The target was a LytTR family transcriptional regulator from Spirosoma, possibly a single domain of the full protein. Its binding site combined a helix near the C-terminus with neighbouring strands and loops, and the binder was a nanobody.

Target sequence: MFPVSTQEAAYFTIEDGLSCMITFDGRKLPLSQTLDVIEEQLDPHQFYRANRQYLIAFGAVKEVEPYYTRKLAVKLKSVKSETVFVSREKSTSFLHWLENR

Starting nanobody: DVQLQESGGGLVQAGGSLRLSCAASGSIINVILMGWWRQAPGKEREFVARIVFHEIVNLADSVKGRFTISIDSAENTLALQMNRLKPEDTAVYYCFAVLRRLYWGQGTQVTVSS

Backbone model:
């Protein structure tokens, strides 16, 4: 169970060994579950596991840019303006997820 | 901002062919992905075809062997060649692109009569 609605979540990340929900308005809410467990509880249509450290909401994606060969840099809408990297191996899956709306 | 404009839709008899075009208002030389989705009345929108990184082509199983997708960077267009059309292909076809942001066209109607 999450401390707030997942509609408020821009992304989930790991900070100092702890999972955190980052809301669109910039709140950081620590969680006791791992990102792997959190991912299983989320709607995969609305959230994507971009890499080991980031689970991102569709609504948080601001821009997507090529980064080296077939990697992607994903700029988030969050207050922190995070850039999240998607590996070559995951880039096609990420793009399929992004377009499926 | 990029705008996408579809054209080439229309009425065709089963077994016929159509070629859809999607014109982009800005350069697509750096496009990450372009593709087509379609929606029949009363149905969910479904994937048709895409090109990723100007080279990786994916086609929906229902259209493999019949549809071909290509990008013409010089003409700044995406094309969908549709052959051996079936009544089941009747839908509004939407162009889609990822070029820094997500862009959708307004759609073009394809109607395949039996």
């Amino acid at each position: 169970m999450f401390p707030v609605s997942t509609q408020e979540a821009a992304y989930f990340t790991i900070e100092d060994g702890l999972s955190c929900m980052i809301t669109f308005d910039g709140r950081k809410l620590p969680l006791s579950q791992t990102l792997d467990v959190i991912e299983e509880q989320l709607d995969p249509h609305q959230f994507y596991r971009a890499n080991r450290q980031y689970l991102i909401a569709f609504g948080a994606v601001k821009e997507v840019e090529p980064y080296y060969t077939r990697k992607l840099a994903v700029k988030l809408k969050s207050v922190k303006s995070e850039t999240v990297f998607v590996s070559r191996e995951k880039s096609t899956s990420f793009l399929h997820w992004l377009e499926n709306r | 901002d990029v705008q996408l404009q579809e054209s080439g839709g229309g009425l065709v008899q089963a077994g016929g062919s159509l070629r859809l075009s999607c014109a982009a208002s800005g350069s697509i030389i750096n496009v990450i992905l372009m593709g087509w989705w379609r929606q029949a009345p009363g149905k969910e929108r479904e994937f048709v075809a895409r090109i990723v990184f100007h080279e990786i082509v994916n086609l929906a199983d229902s259209v493999k062997g019949r549809f071909t997708i290509s990008i013409d960077s010089a003409e700044n267009t995406l094309a969908l060649q549709m052959n051996r059309l079936k009544p089941e292909d009747t839908a509004v076809y939407y162009c889609f692109a990822v070029l820094r942001r997500l862009y959708w066209g307004q759609g073009t109607q394809v109607t395949v009569s039996s």

Residues are numbered sequentially along each chain, not by an antibody scheme. All structures and binding effects described here were predicted by computation, and none was measured.

The target's helix presented Leu95, His96, Leu98 and Glu99, beside a strand running from Lys62 to Pro66. In the starting design, the nanobody's Ile32 and Phe53 covered a hydrophobic patch around target Leu72 and Leu95, while its Trp37, Arg50 and Phe96 gathered around Glu99. Salt bridges joined binder Glu55 to target Arg70 and binder Arg101 to target Glu63. Each mutant carried one replacement and was compared with the incumbent, the best design up to that point.

The F53N mutant, altered in CDR2, was expected to be a far weaker binder than the starting design. Phe53 had rested against target Arg70, Leu72, Ser91 and Leu95, and with asparagine no reliable arrangement of the complex emerged. A small amide was probably a poor substitute for a ring on this largely nonpolar surface.

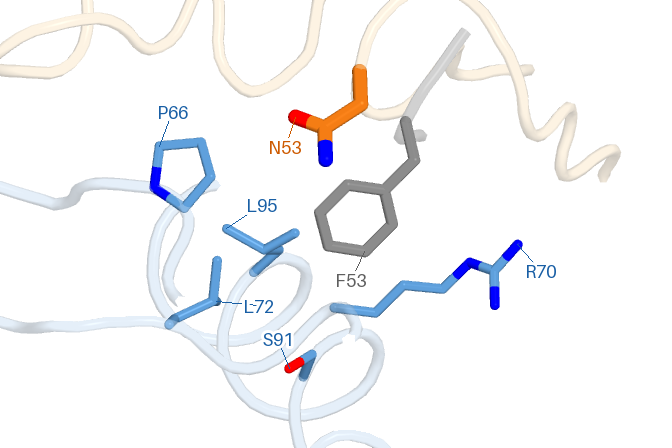
F53N is shown with the old side chain in gray, the new one in orange, and target Pro66, Arg70, Leu72, Ser91 and Leu95 in blue. These views use one predicted model apiece and draw its polar contacts as dashes; the description keeps to bonds found in a majority of the models.

Proline at the same position, F53P, was expected to give a weaker binder. The nanobody sat differently on the target, and Pro53 made no lasting contact with it. Proline's short reach or its constraint on the backbone may have been responsible.

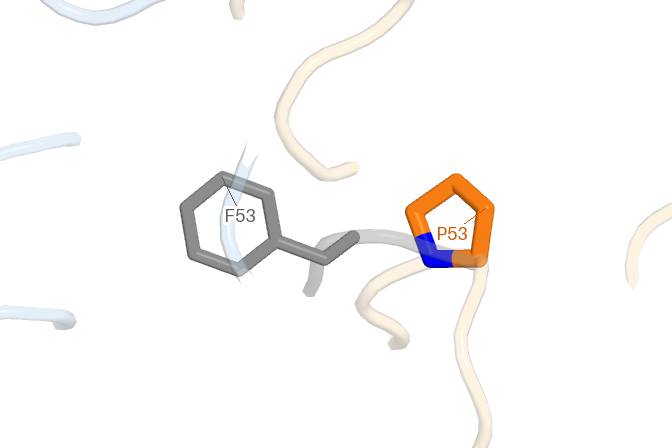
F53P is shown with the old binder laid onto the new pose.

With N58V, also in CDR2, the expectation was weaker binding. Asn58 had only grazed target His96, and valine found no consistent partner. So small a difference in contacts did not explain the result.

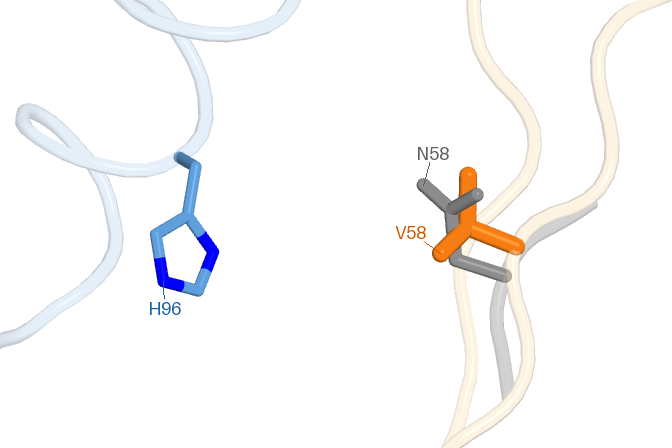
N58V is shown beside target His96.

The CDR3 replacement R101N was predicted to weaken binding. The binder's salt bridge to target Glu63 gave way to glancing contacts with Lys62 and Glu63, and binder Val98 lost touch with target Leu98. A short, neutral side chain presumably could not replace the attraction between opposite charges.

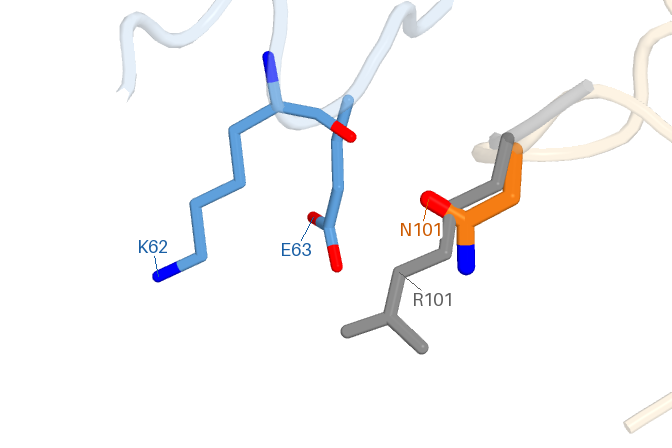
R101N appears with target Lys62 and Glu63.

A far weaker binder was expected from F53M. The complex could no longer be modelled with confidence, leaving no dependable counterpart to the ring's contacts around target Leu72 and Leu95. Since methionine is nonpolar but flexible, the result suggested that this position needed the flat, rigid shape of phenylalanine as well as its hydrophobicity.

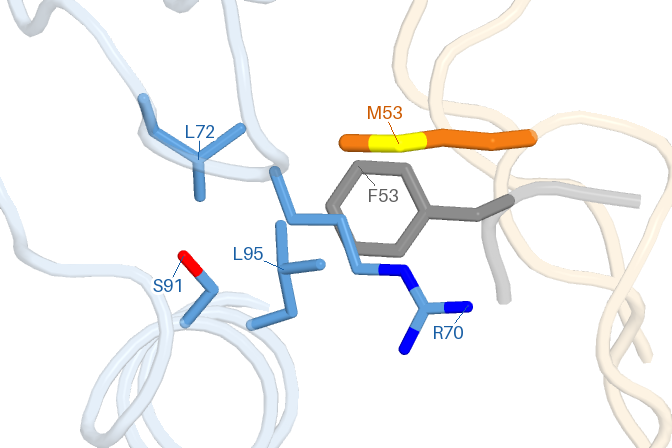
F53M is shown among target Arg70, Leu72, Ser91 and Leu95.

Shortening a CDR3 side chain through L102V was expected to yield a weaker binder. Leucine had reached target Phe58 and Leu98, whereas valine reached only Leu98. The hydrogen bond from binder Trp37 to target Glu99 also disappeared, as did the contact of binder Val98 with Leu98, so the longer side chain may have helped to seat its neighbours.

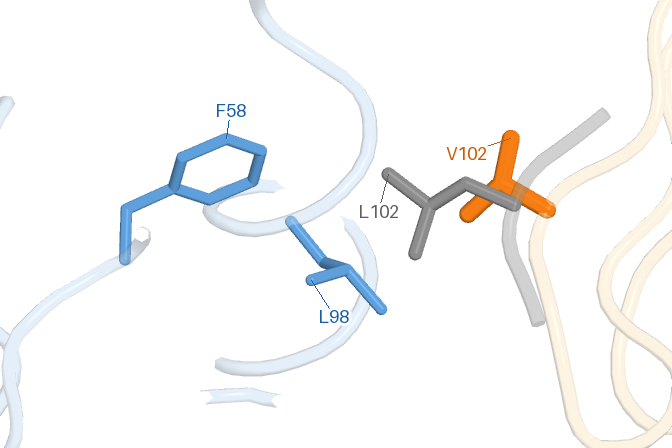
L102V appears next to target Phe58 and Leu98.

The R100W mutant, in CDR3, was predicted to bind more weakly than the incumbent. The backbone hydrogen bond to target Val64 survived, but tryptophan lay against Glu63 where arginine had lain against Glu65, and binder Val98 parted from target Leu98. Removing a positive charge near these glutamates was a plausible cost.

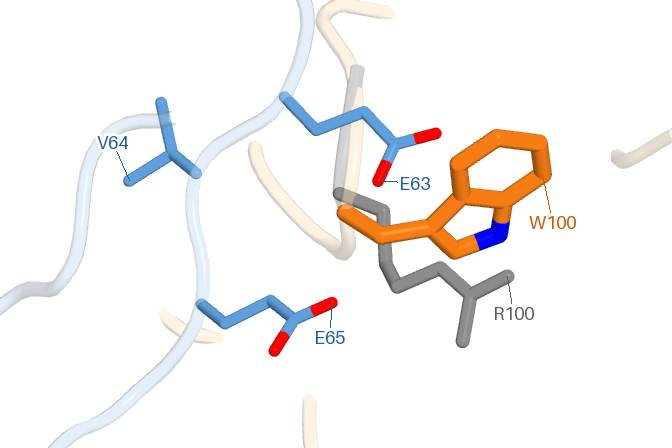
R100W is shown along target Glu63, Val64 and Glu65.

In CDR1, I32H was expected to make a weaker binder. Isoleucine had nestled among target Val64, Glu65, Pro66, Leu72 and Leu95, of which histidine retained only Pro66. Binder Arg50 shifted from target His96 to Leu95, and binder Phe53 exchanged Arg70 for Pro66. The polar ring apparently fitted the hydrophobic patch poorly.

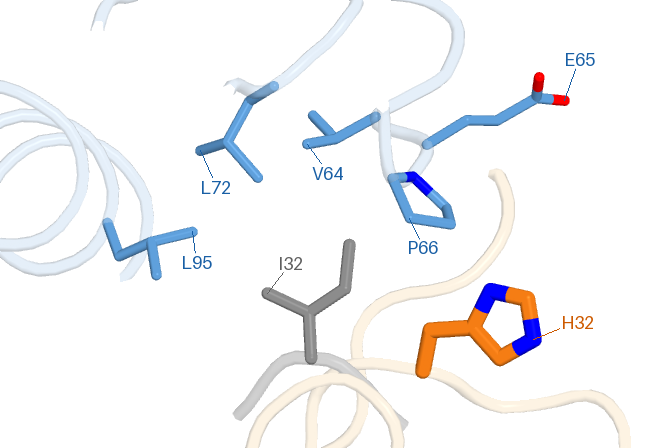
I32H appears among target Val64, Glu65, Pro66, Leu72 and Leu95.

For R100A, the prediction was a far weaker binder. Arg100 had touched target Glu65 and formed a backbone hydrogen bond with Val64, but the alanine mutant could not be placed reliably. Alanine has the same backbone groups, which implied that the side chain also mattered.

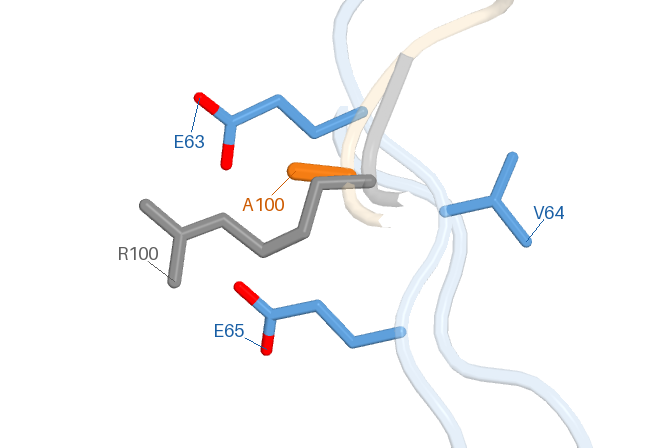
R100A is shown with target Glu63, Val64 and Glu65.

The CDR3 mutant F96S was expected to be a stronger binder, and it became the incumbent. Phenylalanine had simply leaned against target Glu99, whereas serine formed a hydrogen bond to it. Binder Val98 also gained contact with target Leu95, and binder Trp104 with Glu99. A small hydroxyl donor probably suited the carboxylate better than a bulky nonpolar ring had.

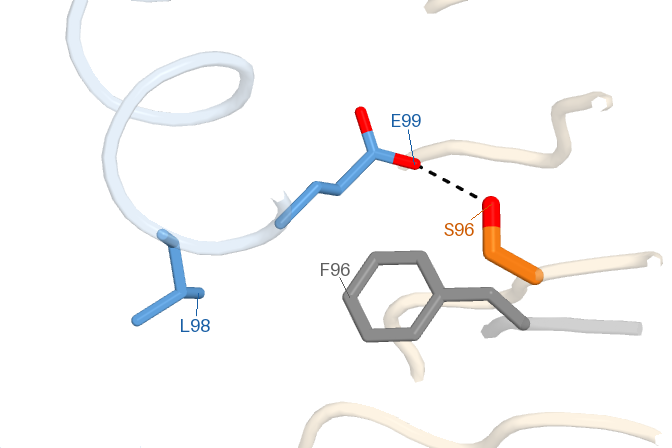
F96S appears beside target Leu98 and Glu99.

On the new Ser96 background, R100K was expected to bind about equally well, and the incumbent kept its arginine. Both residues made the backbone hydrogen bond to target Val64. Their similarity was consistent with a preference for a long, positively charged side chain beside the acidic strand.

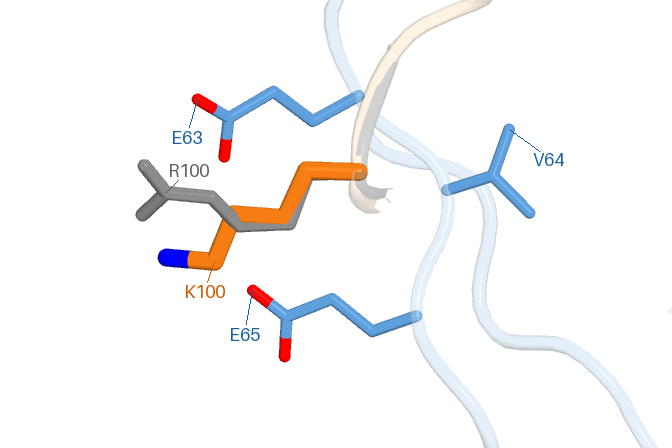
R100K is shown next to target Glu63, Val64 and Glu65.

The L102H mutant was expected to be a much weaker binder. In the incumbent, Leu102 now lay against target Glu99, but histidine left the complex without a trustworthy model. A flat, polar ring may have been unable to fill the space as leucine did.

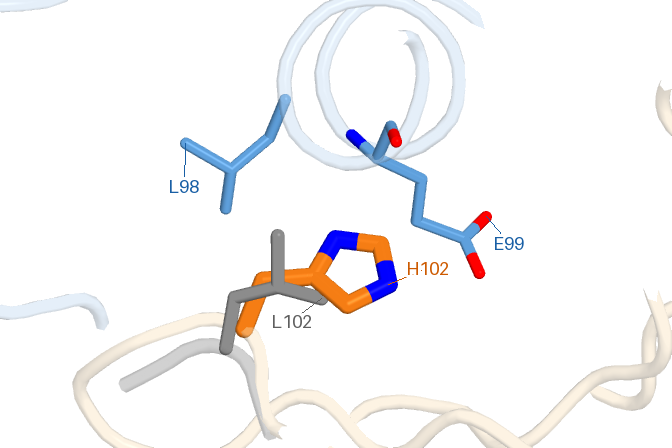
L102H is laid onto the earlier design's pose, with target Leu98 and Glu99.

Arginine there, L102R, was predicted to weaken binding greatly. Although leucine's neighbour had been the acidic target Glu99, the added positive charge produced no convincing binding arrangement. Together with the valine and histidine mutants, this pointed to a need for both the size and the nonpolar character of leucine.

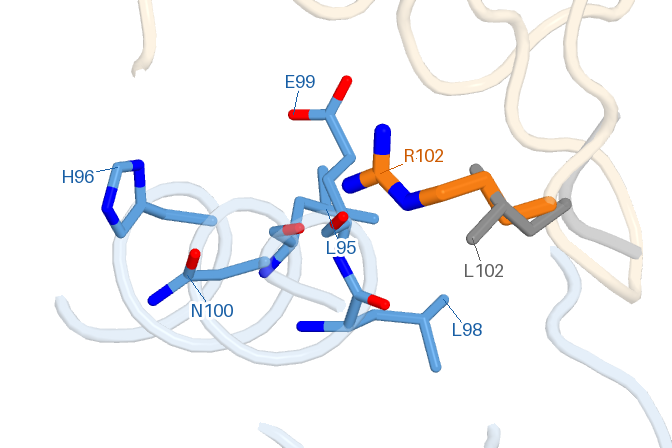
L102R is laid onto the earlier design's pose, with target Leu95, His96, Leu98, Glu99 and Asn100.

From R100L came a design expected to be a far weaker binder. Leucine kept the backbone bond to target Val64 and touched Glu63 and Glu65, but offered them no complementary charge, a likely drawback. Farther away, binder Trp37 lost its hydrogen bond to target Glu99, and both it and binder Phe47 separated from His96.

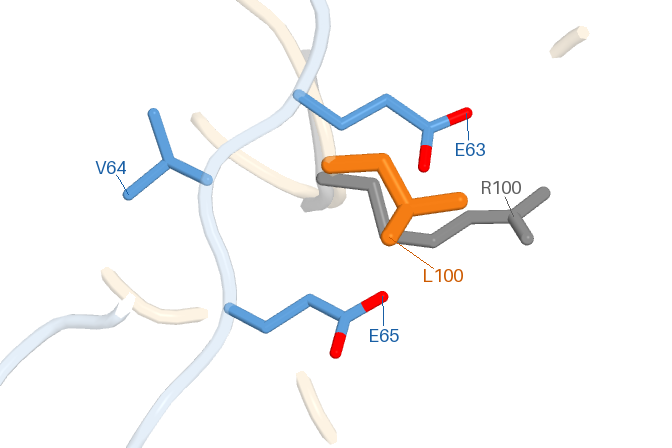
R100L appears along target Glu63, Val64 and Glu65.

The isomeric replacement I32L was expected to give a stronger binder and was carried forward with F96S. Leucine kept the contacts with target Val64, Pro66, Leu72 and Leu95 while releasing Glu65. Binder Phe53 regained target Leu95, and hydrogen bonds formed from binder Arg45 to the backbone of target Arg101 and from binder Asn58 to target His96. That histidine lost its contacts with binder Trp37 and Phe47 and its hydrogen bond with Arg50. Moving the side chain's branch point may have let the whole interface settle more favorably.

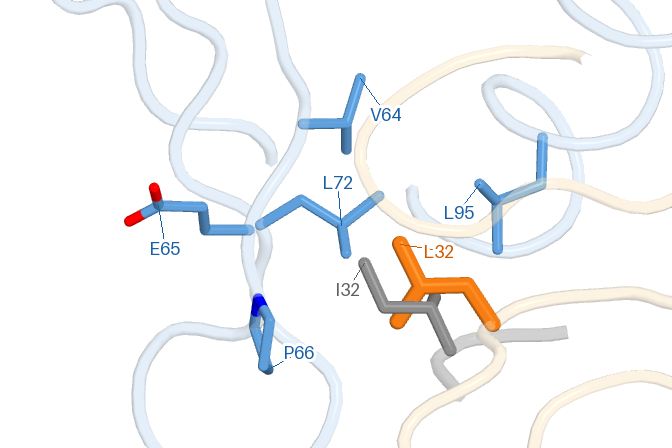
I32L is shown among target Val64, Glu65, Pro66, Leu72 and Leu95.

With G35R, in CDR1, a far weaker binder was expected. Glycine had scarcely reached target Glu99, and arginine formed a salt bridge with it. However, binder Trp37 lost its hydrogen bond to Glu99 and its contacts with Glu99 and Asn100. The large side chain seemed to crowd out an existing partner, at a cost that the new ion pair did not repay.

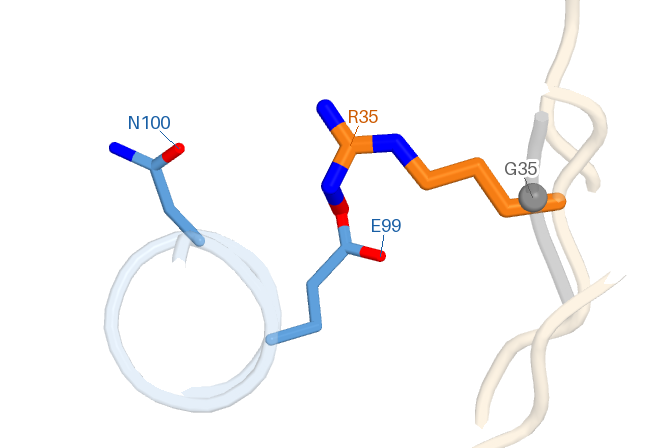
G35R appears with target Glu99 and Asn100.

The L32F mutant was predicted to bind much more weakly than the incumbent. Phenylalanine touched target Val64 and Leu98, abandoning Pro66, Leu72 and Leu95, and the nanobody shifted. Despite some new contacts, binder Trp37 lost its hydrogen bond to target Glu99 and binder Phe53 left Arg70. Like histidine, this ring was probably ill-shaped for a patch that accommodated branched aliphatic side chains.

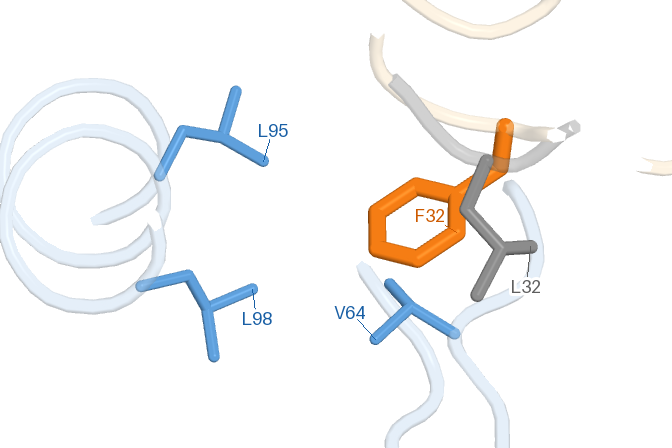
L32F is shown with target Val64, Leu95 and Leu98, with the old binder laid onto the new pose.

Enlarging a CDR3 residue through V98I was expected to produce a stronger binder, and the replacement was kept. Valine had touched only target Leu98, whereas isoleucine spanned Leu95, Leu98 and Glu99, and binder Val52 gained contact with target Thr92. The extra carbon plausibly filled a gap against the helix.

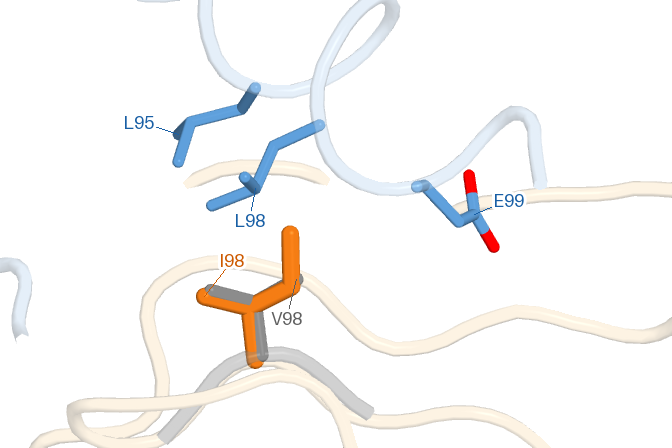
V98I appears beside target Leu95, Leu98 and Glu99.

The best design overall thus combined I32L, F96S and V98I. It was expected to be a far stronger binder than the starting nanobody, and its interface was modelled with confidence.

Final nanobody: DVQLQESGGGLVQAGGSLRLSCAASGSIINVLLMGWWRQAPGKEREFVARIVFHEIVNLADSVKGRFTISIDSAENTLALQMNRLKPEDTAVYYCSAILRRLYWGQGTQVTVSS

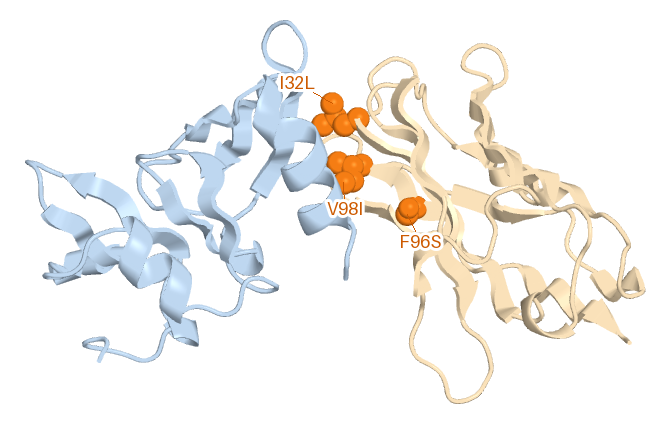
The final complex is shown with the target in pale blue, the binder in pale orange, and the side chains that differ from the start as orange spheres.

Against this target, the predictions favored closely fitted nonpolar side chains over the surface formed by Val64, Pro66, Leu72, Leu95 and Leu98. On the binder, that meant leucine at position 32, phenylalanine at 53 and isoleucine at 98, with leucine retained nearby at 102. Target Glu99 was best served by hydrogen bonds from binder Trp37 and Ser96 and a salt bridge from Arg50, with glycine leaving room at 35. Binder position 100 favored arginine or lysine, and in the final model its arginine paired with target Glu63 and Glu65 while its backbone bonded to Val64. Binder Asn58 supplied a hydrogen bond to target His96, and binder Glu55, which was never varied, a salt bridge to Arg70.

The predictions disfavored rings at binder position 32, loss of the ring at 53, valine at 58, neutral residues at 100 or 101, and shorter or polar residues at 102. They also argued against adding arginine at 35 or 102 merely because a target glutamate lay close by. The expected gains came from giving that glutamate a small hydrogen-bonding partner and from modest changes in aliphatic shape over the hydrophobic patch.